Interviewer: The target is a DUF3515 domain-containing protein from Streptosporangiales, with this sequence: MRRRATTGASAAALLLLTGCTAGAVQVPLPSPAPEAERLCGELAGGLPDEIFGQRQVPTDPESDLVAAWGDPAIALRCGVERPESYRPDSELTVVNGVAWLPEPADRPTTYTALGREAYVEVTVPPSYSPPAEALVAVGDAVADTVPALPDGEL

The starting design is a 64-residue minibinder: NLEEFLKKVEKTIKRYKKAGYTLRKMELLRATNGAYLLKMDFSKDKDGIEIKRIEVLTYDPLKQ

Backbone model:
Amino acid sequence: MRRRATTGASAAALLLLTGCTAGAVQVPLPSPAPEAERLCGELAGGLPDEIFGQRQVPTDPESDLVAAWGDPAIALRCGVERPESYRPDSELTVVNGVAWLPEPADRPTTYTALGREAYVEVTVPPSYSPPAEALVAVGDAVADTVPALPDGEL
Amino acid sequence: NLEEFLKKVEKTIKRYKKAGYTLRKMELLRATNGAYLLKMDFSKDKDGIEIKRIEVLTYDPLKQ
């Protein structure tokens, strides 16, 4: 009877590299156009060290397009698409001149900055309250680095 | 400083009023870092549809 030796586990190593790194938060990368991608690089350099007293933590994948704080993670994605749920009558939260769309509207966990040349999304787990504290922390960096669109455009 | 913050609050309320909004609610919240968040709920009626805006201004007494 012929028996083939078992092959080495090289494929298993590849799965580990794509799945998770210890202490890293999984944050899906957006796919911005080149202009928005450049602005997101500038935003990344201005992000706060802490939100709700939670320090920045590594993301998987690593990118200037994403950031995370704490556990459970407050997550940021820069260069997302304009939210499809936006309507002219949507309630907006304006923090120091940055307008945010809460999603879902009734129990928001995700906030997307509108009216700027790149859309910045922040997800705030419900254990953090008030969520506006995160929007203040991120919003100053957004206002400093991501230009506003012409008046009235969102 | 507090004087500059209060001027910003006044300017914000005037800006919304000029745009046709009415201030409906005002809340003062305390952030984890010790700053204050002034939350102002504005709304207006346009063609039977209520348009809402929440404005949040910050005051940090430890930043001068």

Designer: All structures and effects on binding here are computed predictions, presumably reasonable guesses, and none is measured.

Interviewer: The first trial introduces I54T into the binder. What happens to predicted binding?

Designer: It increases. Position 54 lies in the binder's third strand, which pairs with a target strand. Both residues make backbone hydrogen bonds to target L92 and V94 and rest against T93. Threonine gives up isoleucine's contact with target E91, while binder T58 gains a backbone hydrogen bond to target N96. Threonine may suit these polar neighbours while keeping the branched shape that strands favor. I54T becomes the parent.

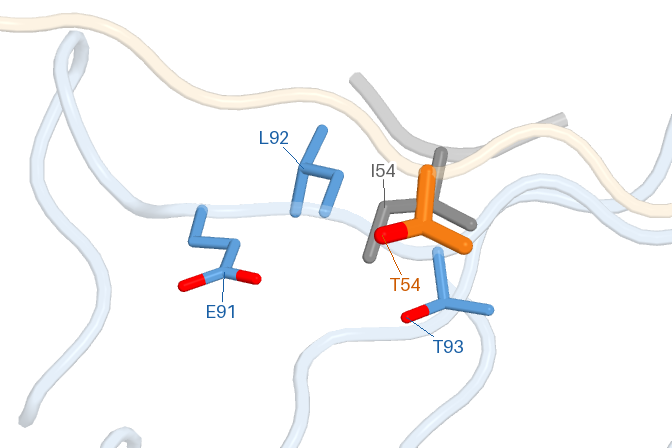
Binder mutation I54T, with the old side chain in gray, the new one in orange, and target E91, L92 and T93 in blue. Throughout, dashed lines are the polar contacts of just the one model drawn; a bond that most other predictions lack is treated as absent in the text.

Interviewer: Does E4D reduce the binder's predicted hold on the target?

Designer: No, the modelled hold is about the same. This position is in the binder's first helix, where neither acidic residue makes steady contact with the target. The parent stays.

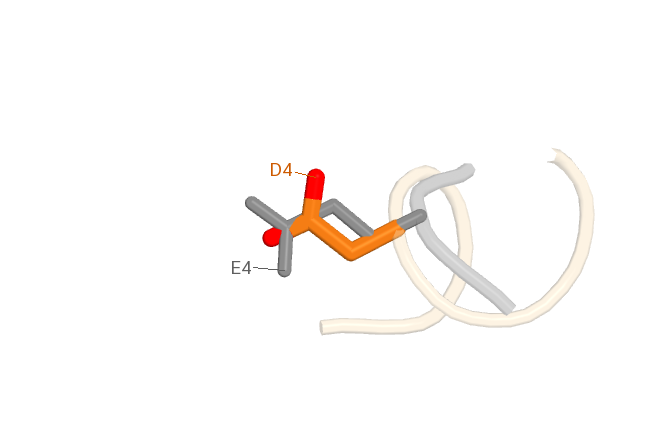
Binder mutation E4D, with no target residue near enough to draw.

Interviewer: Is the V56L variant expected to bind less or more avidly than the parent?

Designer: Far less avidly, by prediction, so valine stays. In the third strand, V56 makes backbone hydrogen bonds to target V94 and N96 and nestles against V95 and A132. Leucine keeps the packing but loses the bond to N96. Binder T58 also loses its bonds to that residue, and binder L37 parts from target A132. The longer side chain probably fits poorly between the target's strand and helix.

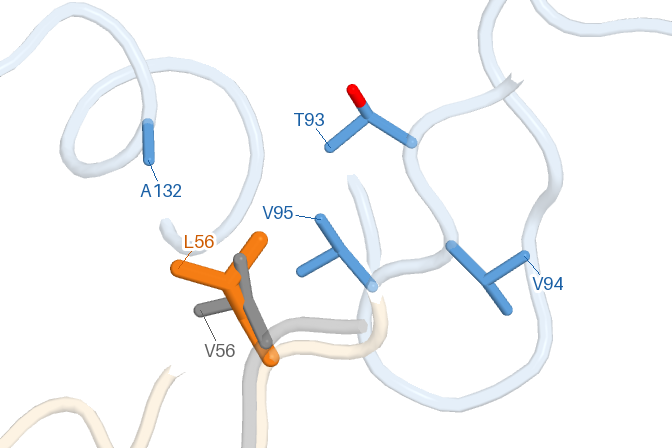
Binder mutation V56L beside target T93, V94, V95 and A132.

Interviewer: I need a binder predicted to be at least as good as the parent. Does L29Y clear that bar?

Designer: Yes, it roughly matches the parent in the predictions, without replacing it. Either side chain at this first-strand position lies against target P130. Binder V56 and T58 lose their hydrogen bonds to target N96 here too, so losing those bonds is unlikely to be the whole explanation for V56L.

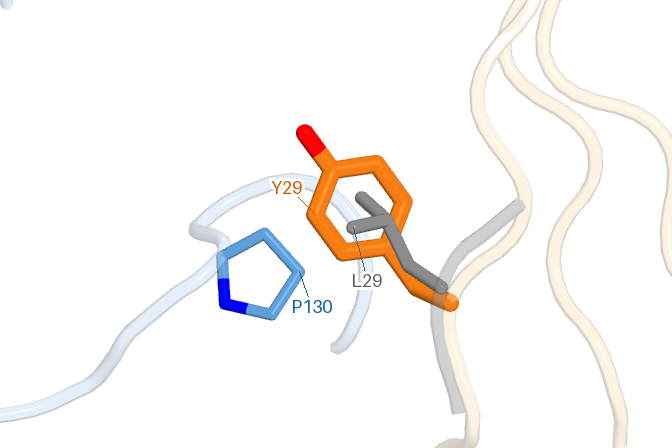
Binder mutation L29Y beside target P130.

Interviewer: Suppose L37F goes in. What happens to binding?

Designer: Predicted binding decreases sharply. From the binder's second strand, L37 meets A132 and E133 on the target's helix. Phenylalanine keeps both and also reaches target P130 and V136, while binder T58 loses its backbone bond to target N96. Although the ring touches more, it may be too bulky for the surfaces to settle together. Leucine stays.

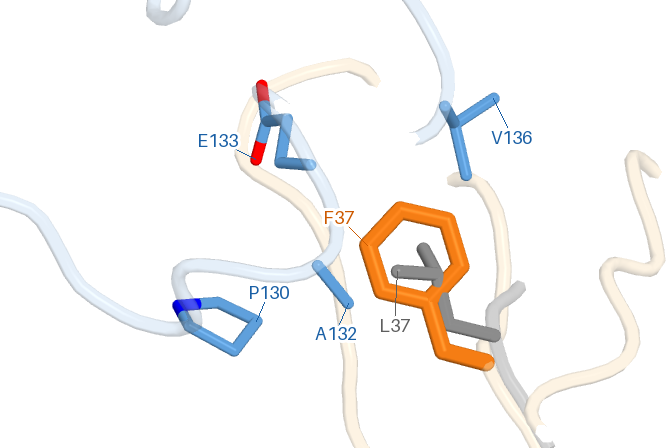
Binder mutation L37F with target P130, A132, E133 and V136.

Interviewer: Does K52L loosen the modelled hold?

Designer: Yes, the predicted hold is reduced, and the mutation is dropped. K52, in the third strand, lies against target E91. Leucine keeps that contact and even adds a backbone hydrogen bond to target L92 that the parent lacks. The likely cost is the loss of a positive charge beside the glutamate.

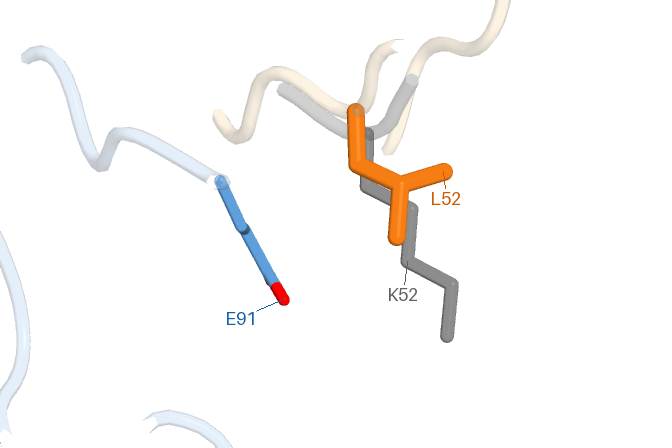
Binder mutation K52L beside target E91.

Interviewer: Would T58S be predicted to bind less or more avidly than the parent?

Designer: More avidly, in the prediction. Like threonine, serine at this third-strand position hydrogen bonds to target N96, through both backbone and side chain, and touches target V136. Shedding a methyl group may ease the fit, but the unchanged contacts don't explain the gain. The parent now carries I54T and T58S.

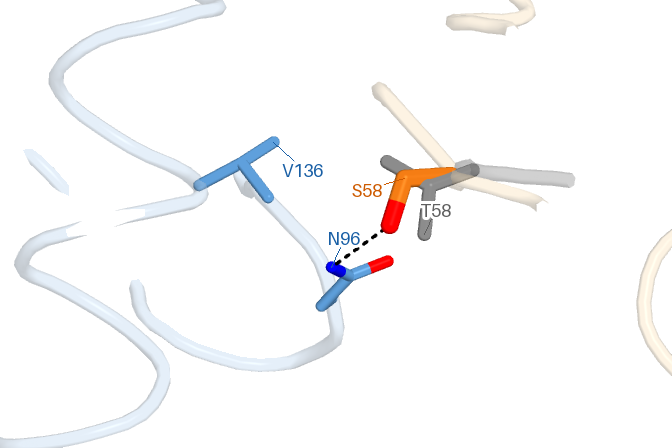
Binder mutation T58S with target N96 and V136.

Interviewer: Is D41Y expected to be at least as good as this new parent?

Designer: No, its predicted binding falls short, so aspartate stays. Neither residue at this second-strand position touches the target steadily, so the contacts offer no explanation. An effect on the binder's own fold is possible.

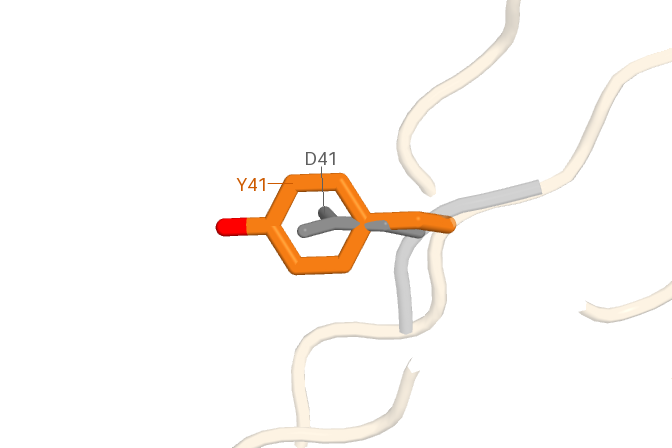
Binder mutation D41Y, with no target residue within drawing range.

Interviewer: What happens to binding with N33W?

Designer: It is predicted to decrease greatly. N33, in a binder loop, only grazes target E133. Tryptophan spreads over target E133, V136 and A137, and binder T32 also comes to press against E133. As with L37F, a large aromatic adds contact and fares much worse, perhaps by crowding the target's helix or shielding its glutamate from water. The parent is kept.

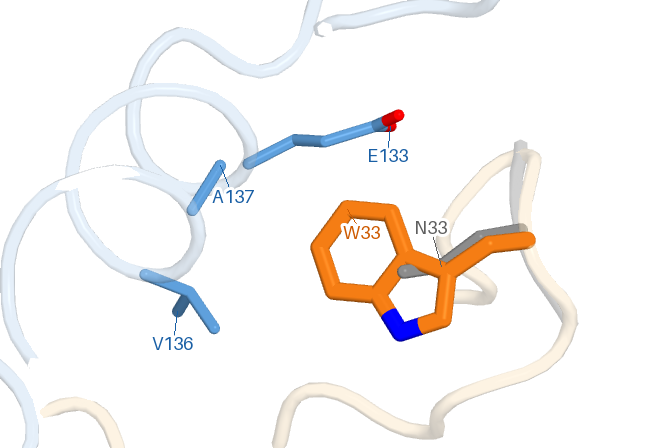
Binder mutation N33W with target E133, V136 and A137.

Interviewer: Does A31K reduce how well the binder is expected to hold on?

Designer: Yes, the predicted hold is much reduced. A31, in the first strand, sits against target E133, and lysine does too. Opposite charges might seem a good match, but no salt bridge appears. I infer that this spot has room for a small side chain and leaves lysine poorly placed to use its charge. Alanine stays.

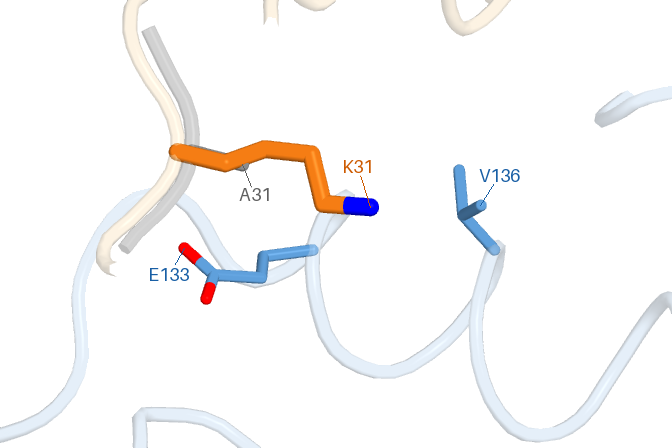
Binder mutation A31K with target E133 and V136.

Interviewer: V56L comes up again, now alongside S58. Is predicted binding less or more avid than the parent's?

Designer: Far less avid in the model, so it is again discarded. This time leucine keeps the backbone bonds to target V94 and N96 and the contact with V95, but loses A132, while binder L37 loses target E133. Both trials disturb packing against the target's helix, which suggests that valine's compact shape matters.

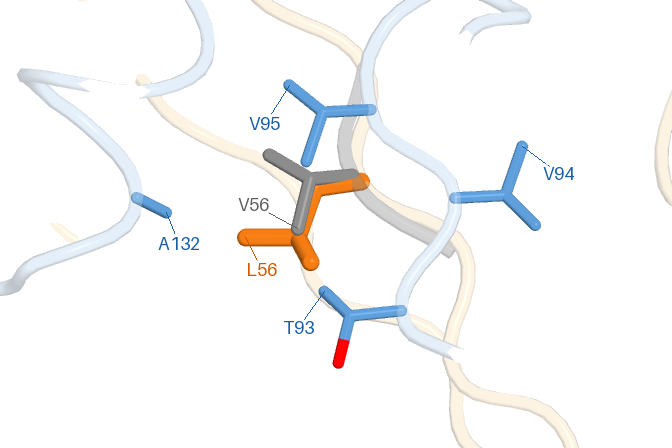
Binder mutation V56L with target T93, V94, V95 and A132.

Interviewer: With the parent as the bar, does T32I clear it?

Designer: No, it is predicted to fall far short. T32, in the binder loop, leans on target F52 and hydrogen bonds to target E133 through both backbone and side chain. Isoleucine keeps the F52 contact and the backbone bond but has no hydroxyl for the other. Giving the glutamate a greasy neighbour in place of a polar partner probably explains the drop. Threonine stays.

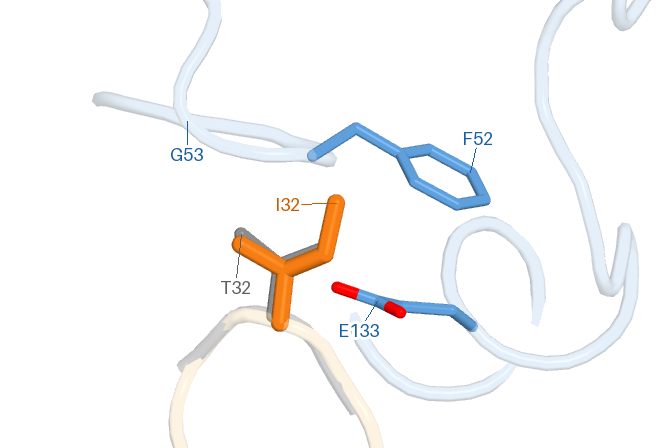
Binder mutation T32I with target F52, G53 and E133.

Interviewer: If R53H is introduced, what happens to binding?

Designer: Predicted binding stays about level, and the parent is unchanged. R53, in the third strand, hydrogen bonds to the backbone of target S90 and lies along L92. Histidine loses the bond and only brushes L92, so those arginine contacts seem dispensable.

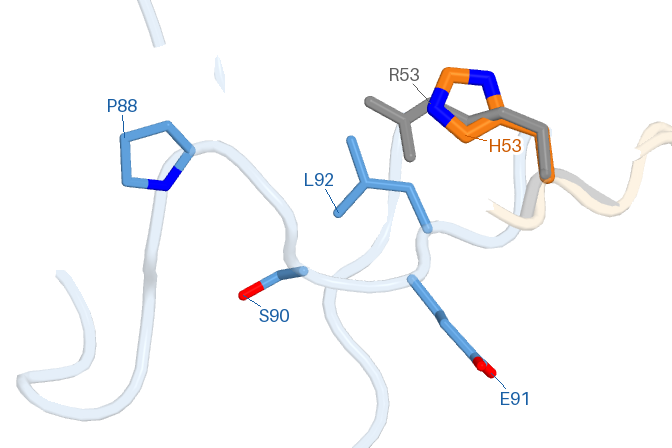
Binder mutation R53H with target P88, S90, E91 and L92.

Interviewer: Does T32N weaken the predicted hold?

Designer: No, the modelled hold is essentially unaffected. Asparagine keeps the contact with target F52 and both hydrogen bonds to E133. It also packs against E133 and bonds to the backbone of target S129, while binder N33 gains a backbone bond to E133. The extras bring no clear benefit, so T32 stays. Set beside T32I, this suggests that the side-chain hydrogen bond to the glutamate is what counts.

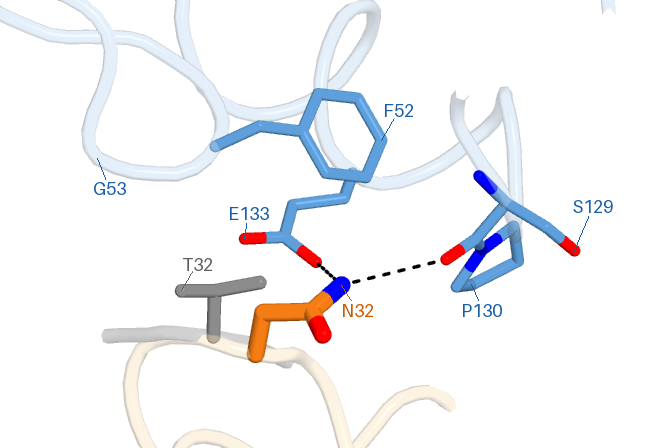
Binder mutation T32N with target F52, G53, S129, P130 and E133.

Interviewer: Is I49V modelled as binding less or more avidly than the parent?

Designer: About equally avidly, by prediction. Both residues at this third-strand position only skim target D89, so trimming the side chain changes little. The mutation is not carried forward.

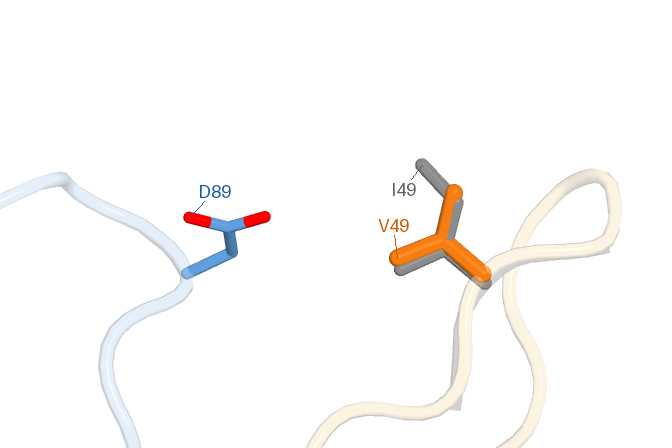
Binder mutation I49V beside target D89.

Interviewer: Does T54L at least match the parent?

Designer: No, predicted binding falls short, and threonine stays. Leucine keeps the backbone bonds to target L92 and V94 and the contact with T93, so the contacts alone don't explain it. Since threonine outdoes both isoleucine and leucine, the site seems to prefer a smaller, polar side chain.

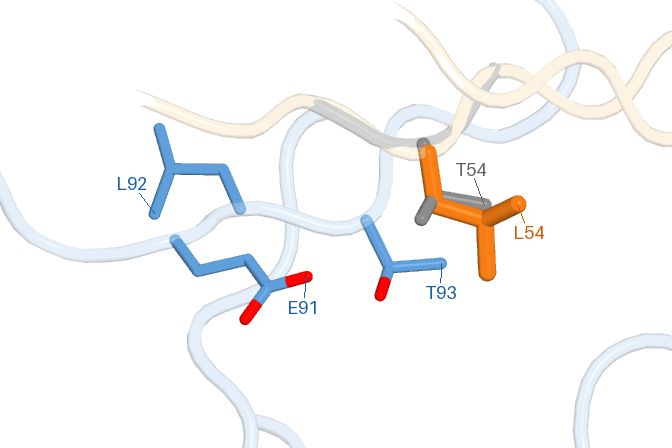
Binder mutation T54L with target E91, L92 and T93.

Interviewer: What does introducing L29D do to binding?

Designer: It is expected to stay roughly put, and the parent stands. Aspartate touches target P130 as leucine does, while binder L37 trades target A132 for V136. With aliphatic, aromatic and acidic residues faring alike, binder position 29 looks permissive.

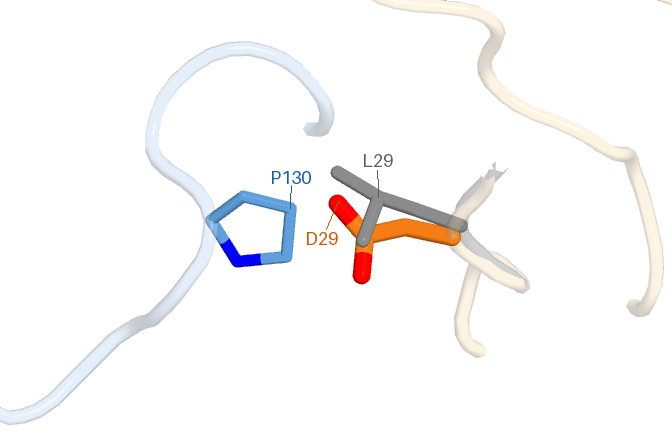
Binder mutation L29D beside target P130.

Interviewer: Does K52R reduce the computed hold on the target?

Designer: No, the predicted hold is about the same, so lysine stays. Arginine keeps the contact with target E91 and adds a salt bridge to it. Together with K52L, this suggests that a positive charge helps here and that either basic residue can supply it.

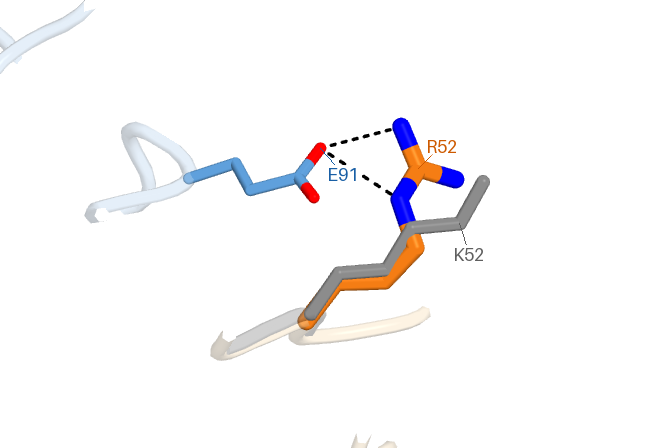
Binder mutation K52R beside target E91.

Interviewer: Is E55K expected to bind less or more avidly than the parent?

Designer: Far less avidly, the prediction says, so glutamate stays. E55, in the middle of the pairing strand, rests against target V94. With lysine, the binder cannot be placed reliably on the target, so there are no new contacts to interpret. The charge reversal might upset the binder's own sheet or its approach to the target, but that is conjecture.

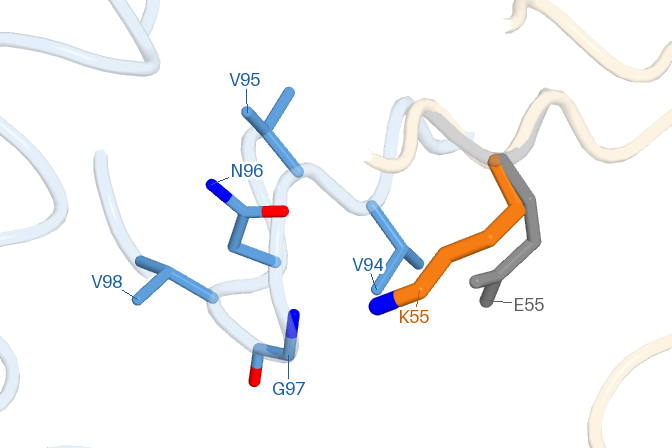
Binder mutation E55K, laid onto the parent's pose, with target V94, V95, N96, G97 and V98.

Interviewer: Which design comes out best overall?

Designer: The one carrying I54T and T58S. It is predicted to bind far better than the starting design, and its interface is modelled with confidence. Its sequence is: NLEEFLKKVEKTIKRYKKAGYTLRKMELLRATNGAYLLKMDFSKDKDGIEIKRTEVLSYDPLKQ

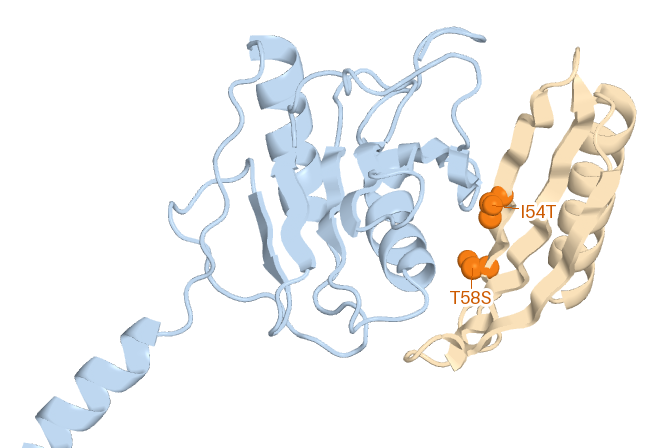
The whole final complex, with the target in pale blue, the binder in pale orange, and the side chains changed by I54T and T58S as orange spheres.

Interviewer: What does this target want from a binder?

Designer: The predictions favor a binder strand that pairs with target L92 through N96, using backbone hydrogen bonds from binder positions 54, 56 and 58. Along that binder strand they prefer a positive charge at 52, small polar threonine at 54, glutamate over lysine at 55, compact valine at 56 and serine at 58.

They also favor a close fit around target A132 and E133, with the binder offering a small alanine at 31, a moderately sized leucine at 37, and a hydrogen-bonding threonine or asparagine at 32. Binder positions 4, 29, 49 and 53 tolerate the changes tried.

On the binder, the predictions argue against large aromatics at 33 and 37, lysine at 31 and 55, leucine at 56, and purely hydrophobic side chains at 32, 52 and 54. Tyrosine at 41 is also disfavored, despite making no steady target contact. Overall, they reward side chains of fitting size and polarity more than added contact.